# Side-chain preferences of a minibinder against a glutaredoxin-like protein

The target is a glutaredoxin-like protein from a bilaterian animal, or possibly one domain of it.

Target sequence: MLTLLPRLLHQTKNHHFLRRCCSQRPLPVLTLFTKDPCPLCDEAKEVLEPYKHKFVLQEVDISLPENSVWHDRYKYDIPVFHLNGQFLMMHRVNTNILEKGLAKAERQTTQ

The site combines a helical patch, a largely nonpolar strand and loops bearing aromatic and charged side chains. A 74-residue minibinder covers it, mainly with helices 1 and 3.

Starting binder sequence: DEDEEFERYRKREARDLMFELAERYRHRFSPGELRRLRRLLRRLSDDEIEEAMKIMFENDSDFRRGYRRILRAQ

Structure prediction before any mutation:
């Protein structure tokens, strides 16, 4: 199974040329800490739909054994969101916070 | 620091979330239950709200069961 997504989004050395020619900027990574079942997480993903073109969504299932650190940290607060690795919001999507975070991330990539 | 900001955010949002969830799912409660829930959520301290959130999430987000456990703890 070949995954081309990391090569297009994470900019390997072989893809530097594409960034310069197309003037594309990398999308920020929005990390959703979740589990199953999580009704609030499902609702949050619905609120995210209009914004999905502005970020790459990375879901982290905190119930998996490899994610036990995140489970211990966030089990009573899911959904929790990080933007480019930094805490952004919890419990639900706050569209004001999300829009400000996305705008800030956009400014940082155009410097 | 980051841990203090995270905790401050949690405390501010948790009570509002619990009010929002009670209203959103009001059809799953009797009017009497809903009145008792709203009264309780106004009275609980921030630390008590944090404990209520733990009860809610320990019930796999079954909000009716979670709220009934919170009411019984009174």
């Amino acid at each position: 199974m070949l995954t081309l997504l990391p090569r297009l989004l994470h900019q390997t050395k072989n893809h530097h040329f594409l960034r310069r020619c197309c003037s594309q900027r990398p999308l920020p990574v929005l990390t959703l800490f979740t589990k199953d079942p999580c009704p609030l997480c499902d609702e949050a993903k619905e609120v995210l739909e209009p914004y999905k073109h502005k970020f790459v969504l990375q879901e982290v299932d905190i119930s998996l054994p490899e994610n036990s650190v995140w489970h211990d940290r966030y089990k009573y607060d899911i959904p929790v969101f990080h933007l480019n690795g930094q805490f952004l919001m919890m419990h639900r999507v706050n569209t004001n916070i999300l829009e400000k975070g996305l705008a800030k991330a956009e400014r940082q990539t155009t410097q | 620091d980051e841990d203090e900001e995270f905790e401050r955010y949690r405390k501010r949002e948790a009570r509002d979330l619990m009010f929002e969830l009670a209203e959103r799912y009001r059809h799953r409660f009797s009017p009497g239950e809903l009145r008792r829930l709203r009264r309780l959520l106004r009275r609980l301290s921030d630390d008590e709200i944090e404990e209520a959130m733990k009860i809610m999430f320990e019930n796999d987000s079954d909000f009716r069961r979670g709220y009934r456990r919170i009411l019984r703890a009174q």

Binder helix 1 reaches from target F87, M89 and M90, past H91 and R92, to E43. Helix 3 meets target Y76 and I78, and the following loop and helix 4 approach K35, P39 and L40.

Every structure and outcome described here is computed rather than measured. Each step edits the current lead, initially the starting design, and is compared with it.

## 1. F6W and E58S

Binder F6, in helix 1, rests against target Y74, F87 and M90, while E58, in helix 3, touches and hydrogen-bonds to target Y76. With F6W and E58S, predicted affinity falls sharply, and the starting design remains the lead. The variant cannot be placed reliably on the target. Tryptophan may be too bulky or serine too short, but the effects cannot be separated.

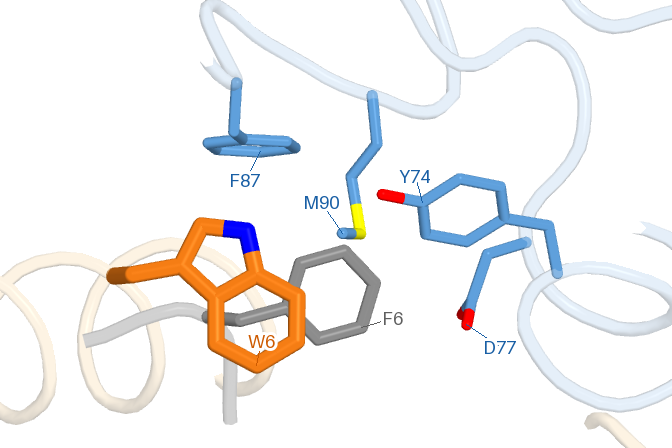
Binder F6W beside target Y74, D77, F87 and M90, with the old side chain gray, the new one orange and target residues blue. Throughout, dashed lines are the polar contacts of just the one model drawn; the text follows the consensus of the predictions, so the two can differ.

## 2. Y9L and M53W

Y9L replaces a helix 1 ring lying on target F87, M89, M90 and I97, and M53W enlarges a helix 3 side chain touching target H91. The variant is inferior by the score and is set aside. No dependable binding mode emerges; reduced coverage of the strand and crowding near H91 are both possible causes.

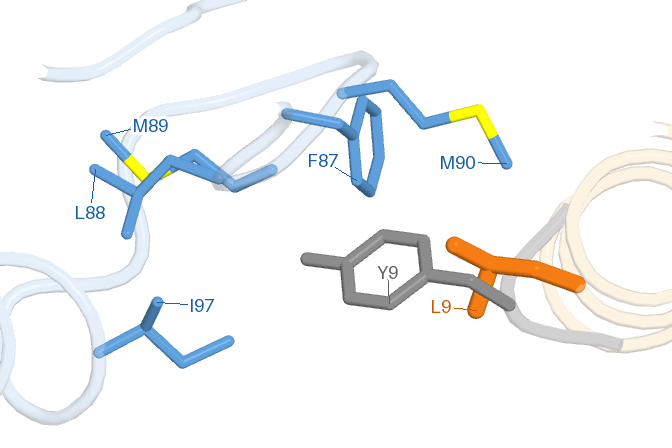
Binder Y9L with target F87, L88, M89, M90 and I97.

## 3. L17G and R24L

In helix 1, L17 contacts target H91 and R24 forms a salt bridge with target E43. When they become glycine and leucine, respectively, predicted affinity falls, so the lead stands. The modelled complex is uncertain. Glycine may destabilize the helix, and leucine cannot pair with a carboxylate.

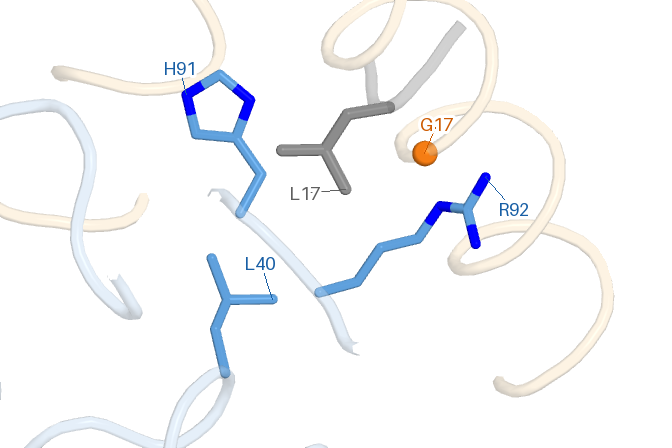
Binder L17G near target L40, H91 and R92.

## 4. K54F and F63Y

K54F puts a ring where a helix 3 lysine lies against target Y76, and F63Y adds a hydroxyl to the helix 4 ring touching target L40. This pair is inferior by the score and is not kept. The binder's position is unresolved, leaving no contacts to explain the result.

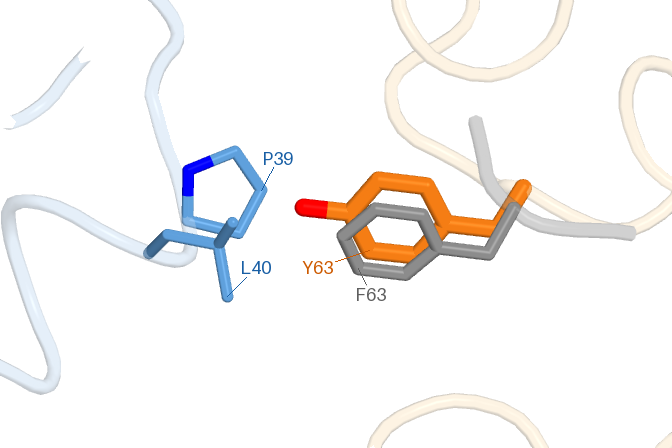
Binder F63Y near target P39 and L40, with the variant laid onto the earlier design's pose.

## 5. F57H

Binder F57, in helix 3, sits against target Y76 and I78. On its replacement by histidine, predicted affinity rises sharply, and the variant becomes the current lead.

H57 keeps both contacts and adds a hydrogen bond to the backbone of Y76. Helix 1 also gains contacts: the R10 backbone hydrogen-bonds to target H91, A14 touches H91, and L21 meets target L40, although binder M53 leaves H91. A smaller, polar ring probably suits a loop with accessible backbone groups, and may let the binder settle closer.

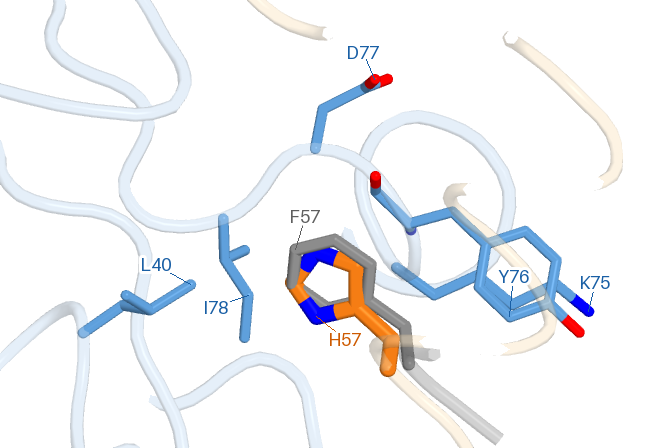
Binder F57H with target L40, K75, Y76, D77 and I78.

## 6. R10K

R10K alters a helix 1 arginine that lies against target D77 and M90, forms a salt bridge with D77 and bonds through its backbone to target H91. Predicted affinity falls, and arginine is retained.

Lysine preserves the salt bridge and the M90 contact, but not the backbone bond. Binder F6 and Y9 lose M90, and E13 loses H91, while M53 regains it. Keeping the charge is evidently insufficient, and the cost may lie in the looser seating of helix 1.

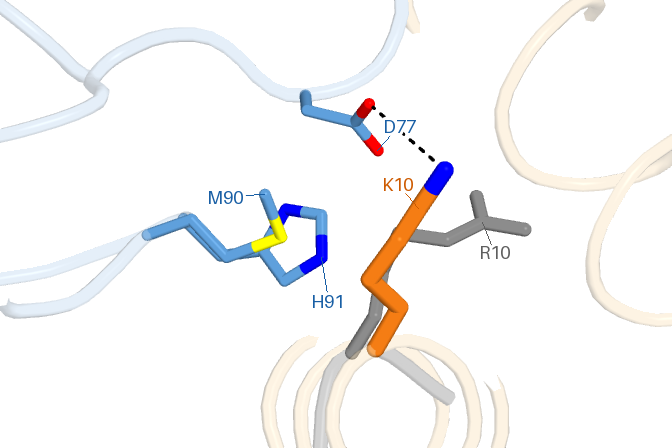
Binder R10K beside target D77, M90 and H91.

## 7. K54W and H57W

Binder K54 and H57 both touch target Y76, with H57 also bonding to its backbone and contacting I78. Changing both to tryptophan gives a variant far inferior by the score, and the lead is unchanged. No trustworthy arrangement is predicted. Two large rings a helical turn apart may be more than this loop accommodates.

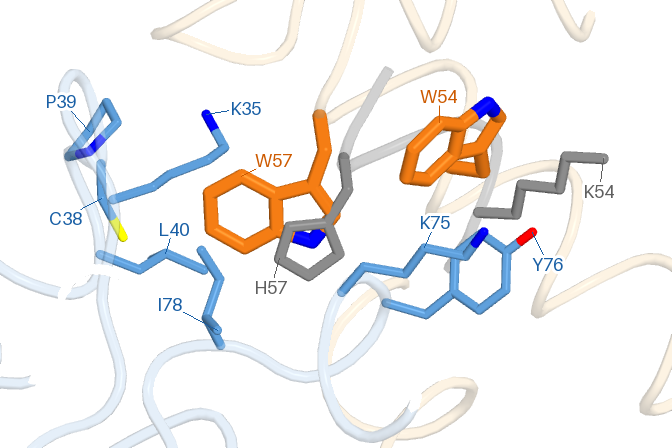
Binder H57W and K54W amid target residues including K35, P39, L40, Y76 and I78.

## 8. R10W and K54V

R10W replaces the arginine engaging target D77, M90 and H91, while K54V shortens the side chain on target Y76. Predicted affinity falls, and neither edit is carried forward.

The binder shifts: W10 lies on target F87, M89, M90 and I97, and V54 still touches Y76. Binder Y9 loses F87 and M90 but hydrogen-bonds to target N94, and F6 loses M90. Tryptophan seems to compete for a patch already covered, though valine may share responsibility.

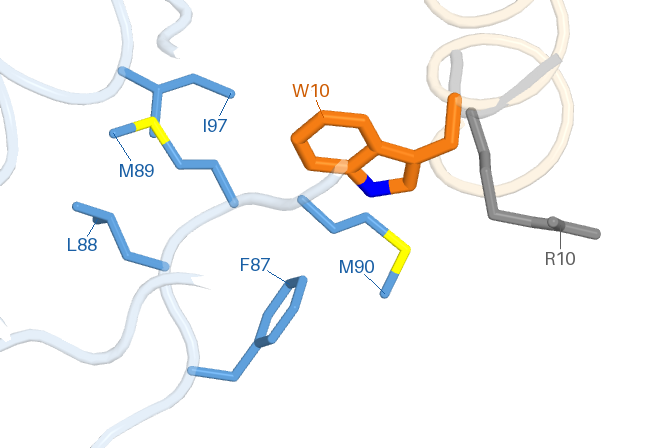
Binder R10W with target F87, L88, M89, M90 and I97, the old binder laid onto the new pose.

## 9. D16Q and H57W

D16Q neutralizes a helix 1 aspartate paired with target R92, and H57W enlarges the ring at target Y76 and I78. The result is far inferior by the score and is discarded. Its placement is too uncertain to interpret. Both variants containing H57W suffer large losses, which suggests limited room there, although neither isolates the edit.

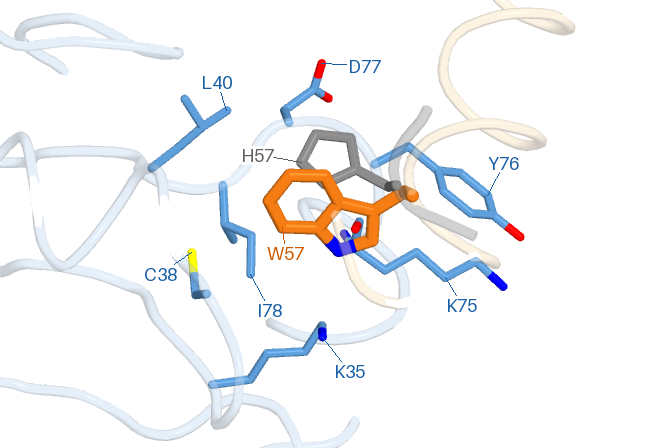
Binder H57W amid target residues including K35, L40, Y76, D77 and I78.

## 10. L17A and E20S

In the current lead, L17 touches target L40 and E20 forms a salt bridge with target R92. L17A and E20S shorten both helix 1 side chains. Predicted affinity rises by a wide margin, and both edits join F57H in the lead.

A17 now rests on target H91, and S20 hydrogen-bonds to target E43. Binder D16, L21 and R24 gain packing against target R92, P39 and E43, respectively, while H57 loses its bond to the Y76 backbone and F63 leaves L40. Smaller side chains plausibly bring the helix closer, with alanine favoring helical structure in a way that the glycine of step 3 does not. The credit belongs to the pair.

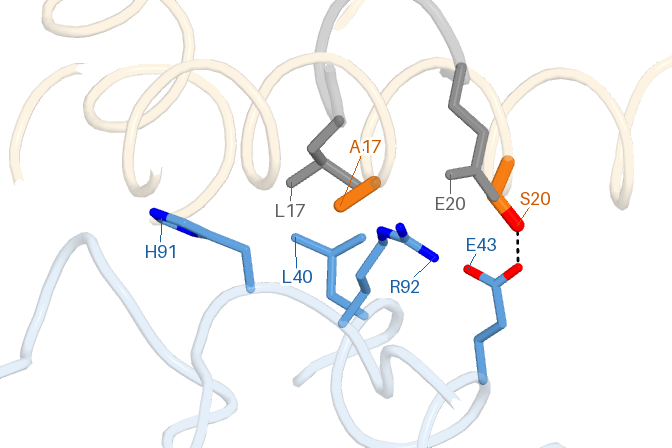
Binder L17A and E20S with target L40, E43, H91 and R92.

## 11. L21Y

L21Y substitutes a larger, partly polar ring for the helix 1 leucine on target P39 and L40. By the score the variant is inferior, so leucine stays. Tyrosine keeps both partners, and binder F63 gains contacts with them too. The contacts therefore do not explain the loss, and more packing need not mean higher predicted affinity.

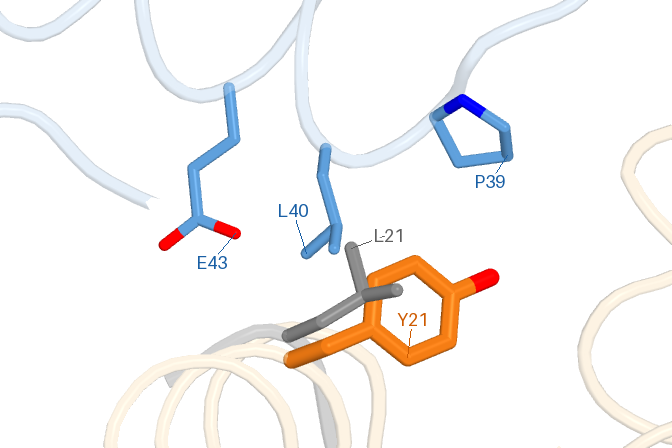
Binder L21Y near target P39, L40 and E43.

## 12. R10V

Binder R10 now pairs with target D77 and touches M90. With R10V, predicted affinity is essentially unchanged, and the lead keeps arginine.

Valine retains M90 without the salt bridge. Binder E13 gains packing on target R92 and a hydrogen bond to N94, and F63 meets target P39, whereas F6 loses M90 and Y9 loses F87. These changes may cancel; in this background, the D77 salt bridge appears dispensable.

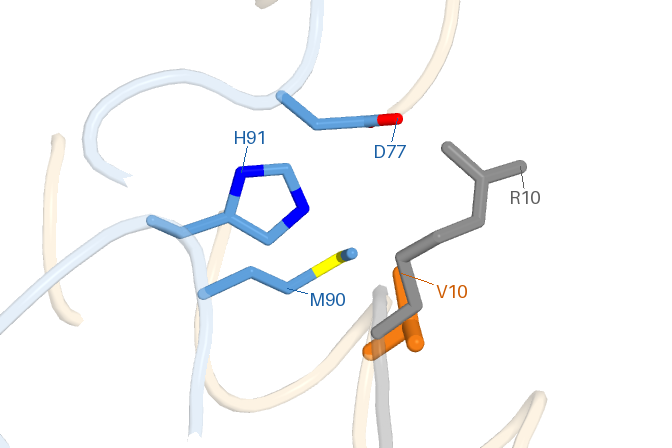
Binder R10V beside target D77, M90 and H91.

## 13. A14R

A14R puts a long, charged side chain where a helix 1 methyl group meets target H91. Predicted affinity falls steeply, and the edit is dropped.

R14 forms a salt bridge with target D77 instead of touching H91. Other contacts appear, including a hydrogen bond from binder Y25 to target E43, but F6 loses target M90, and Y9 loses both target I97 and its bond to the M90 backbone. Arginine probably cannot fit where alanine sits and so disturbs the helix's hold on the strand.

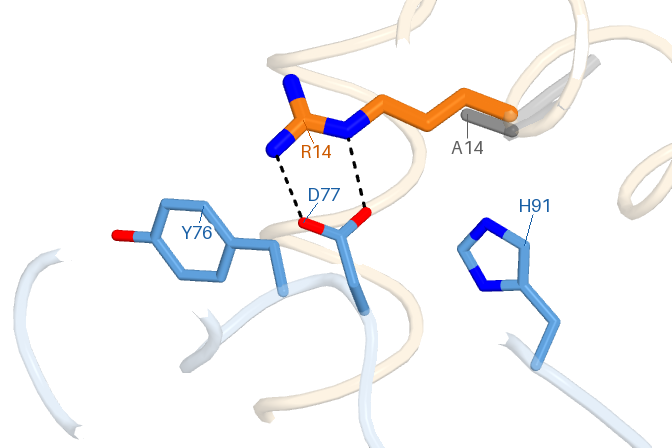
Binder A14R with target Y76, D77 and H91, the old binder laid onto the new pose.

## 14. D16A

Binder D16 lies against target R92 and forms a salt bridge with it. The D16A variant is about level with the lead by the score and is not adopted. Alanine still touches R92, so the charge pair seems to add little, perhaps because water competes for both partners.

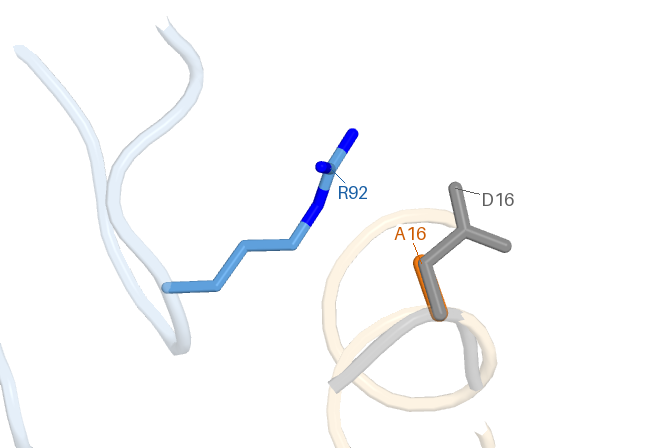
Binder D16A beside target R92.

## 15. F63A and R64P

Near the start of helix 4, F63 only grazes target P39, and R64 has no persistent partner on the target. With F63A and R64P, the variant is superior by the score and becomes the current lead.

A63 sits against P39, P64 makes no lasting target contact, and binder E58 loses its hydrogen bond to target Y76. Alanine may fit P39 more easily, and proline, often tolerated in a helix's first turn, may steady the local backbone. Neither is tested alone.

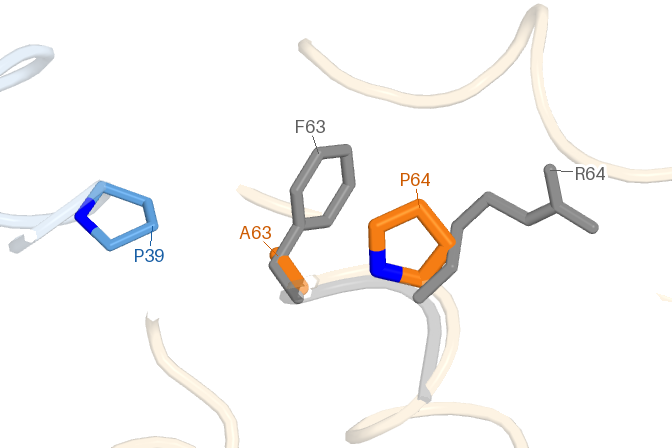
Binder F63A and R64P with target P39.

## 16. Y9F and A63L

Y9F removes the hydroxyl from a residue that contacts target F87 and I97 and hydrogen-bonds to the M90 backbone. A63L enlarges the side chain on target P39. Together they make predicted affinity fall, leaving the lead in place.

F9 keeps only I97, while L63 still touches P39. Binder F6 loses M90, and M56 gains target L40. The missing hydroxyl may weaken anchoring on the strand, but a cost from leucine cannot be excluded.

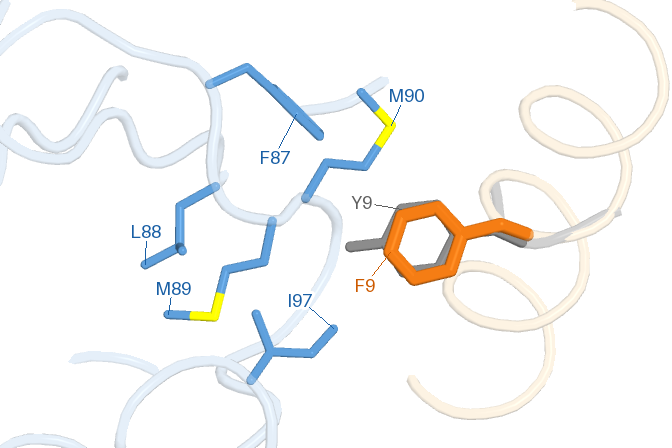
Binder Y9F with target F87, L88, M89, M90 and I97.

## 17. A17I and K54F

Binder A17 nestles against target H91 and R92, and K54 lies on target Y76. Combining A17I with K54F gives a variant far inferior by the score, which is not kept. No reliable complex is predicted. Branched isoleucine may crowd the H91 loop, consistent with step 10, but K54F also accompanies a loss in step 4.

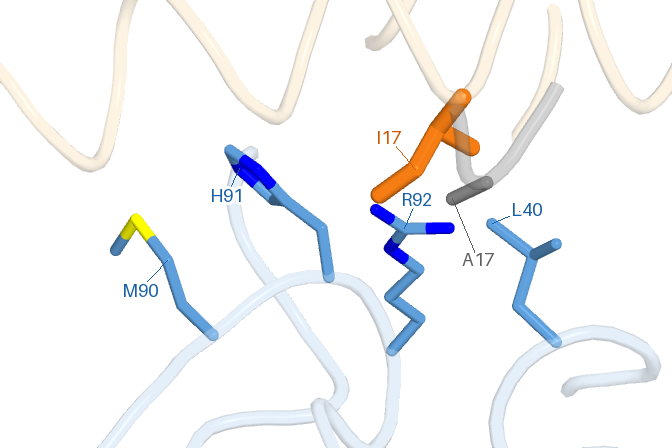
Binder A17I near target L40, M90, H91 and R92.

## The highest-ranked design

The lead from step 15 is the best of the series. It carries L17A, E20S, F57H, F63A and R64P, has a confidently modelled interface, and is far superior to the start by the score.

Final binder sequence: DEDEEFERYRKREARDAMFSLAERYRHRFSPGELRRLRRLLRRLSDDEIEEAMKIMHENDSDAPRGYRRILRAQ

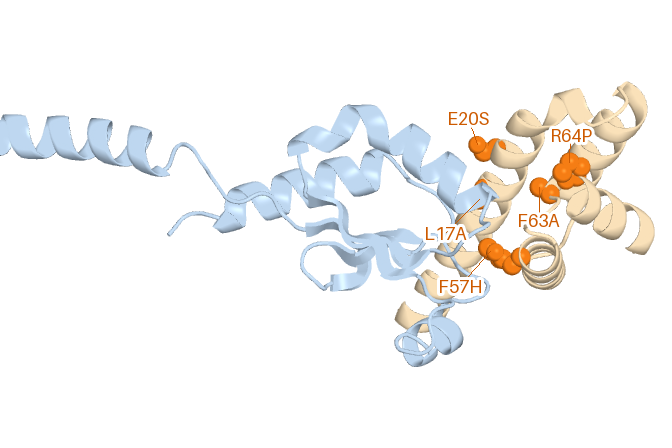
The whole final complex, with the target pale blue, the binder pale orange and side chains that differ from the start as orange spheres.

## What the target wants from a binder

The predictions favor an interface carried mainly by helix 1. At one end, binder F6 and Y9 cover the nonpolar patch of target F87, M90 and I97, with tyrosine also bonding to the M90 backbone. In the middle, alanines at 14 and 17 suit the close approach to target H91, while E13 engages target R92 and N94. Farther along, a small polar S20 bonds to target E43, L21 covers P39 and L40, and R24 pairs with E46. The salt bridges of binder R10 and D16 each appear optional, although position 10 tolerates valine in one background and fares worse with lysine in another.

Beyond helix 1, the predictions favor a compact polar ring, histidine, at binder position 57 against target Y76 and I78. Binder K54 also lies on Y76, D60 pairs with target K35, and A63, accompanied by P64, meets target P39.

They disfavor arginine at binder position 14 and tyrosine at 21, each tested alone. Paired edits argue more tentatively against tryptophan at 6, 10, 53 or 57, glycine or isoleucine at 17, and replacing Y9 or K54. Overall, predicted affinity is best served by keeping the aromatic residues on the target's strand and using small side chains where the binder passes closest.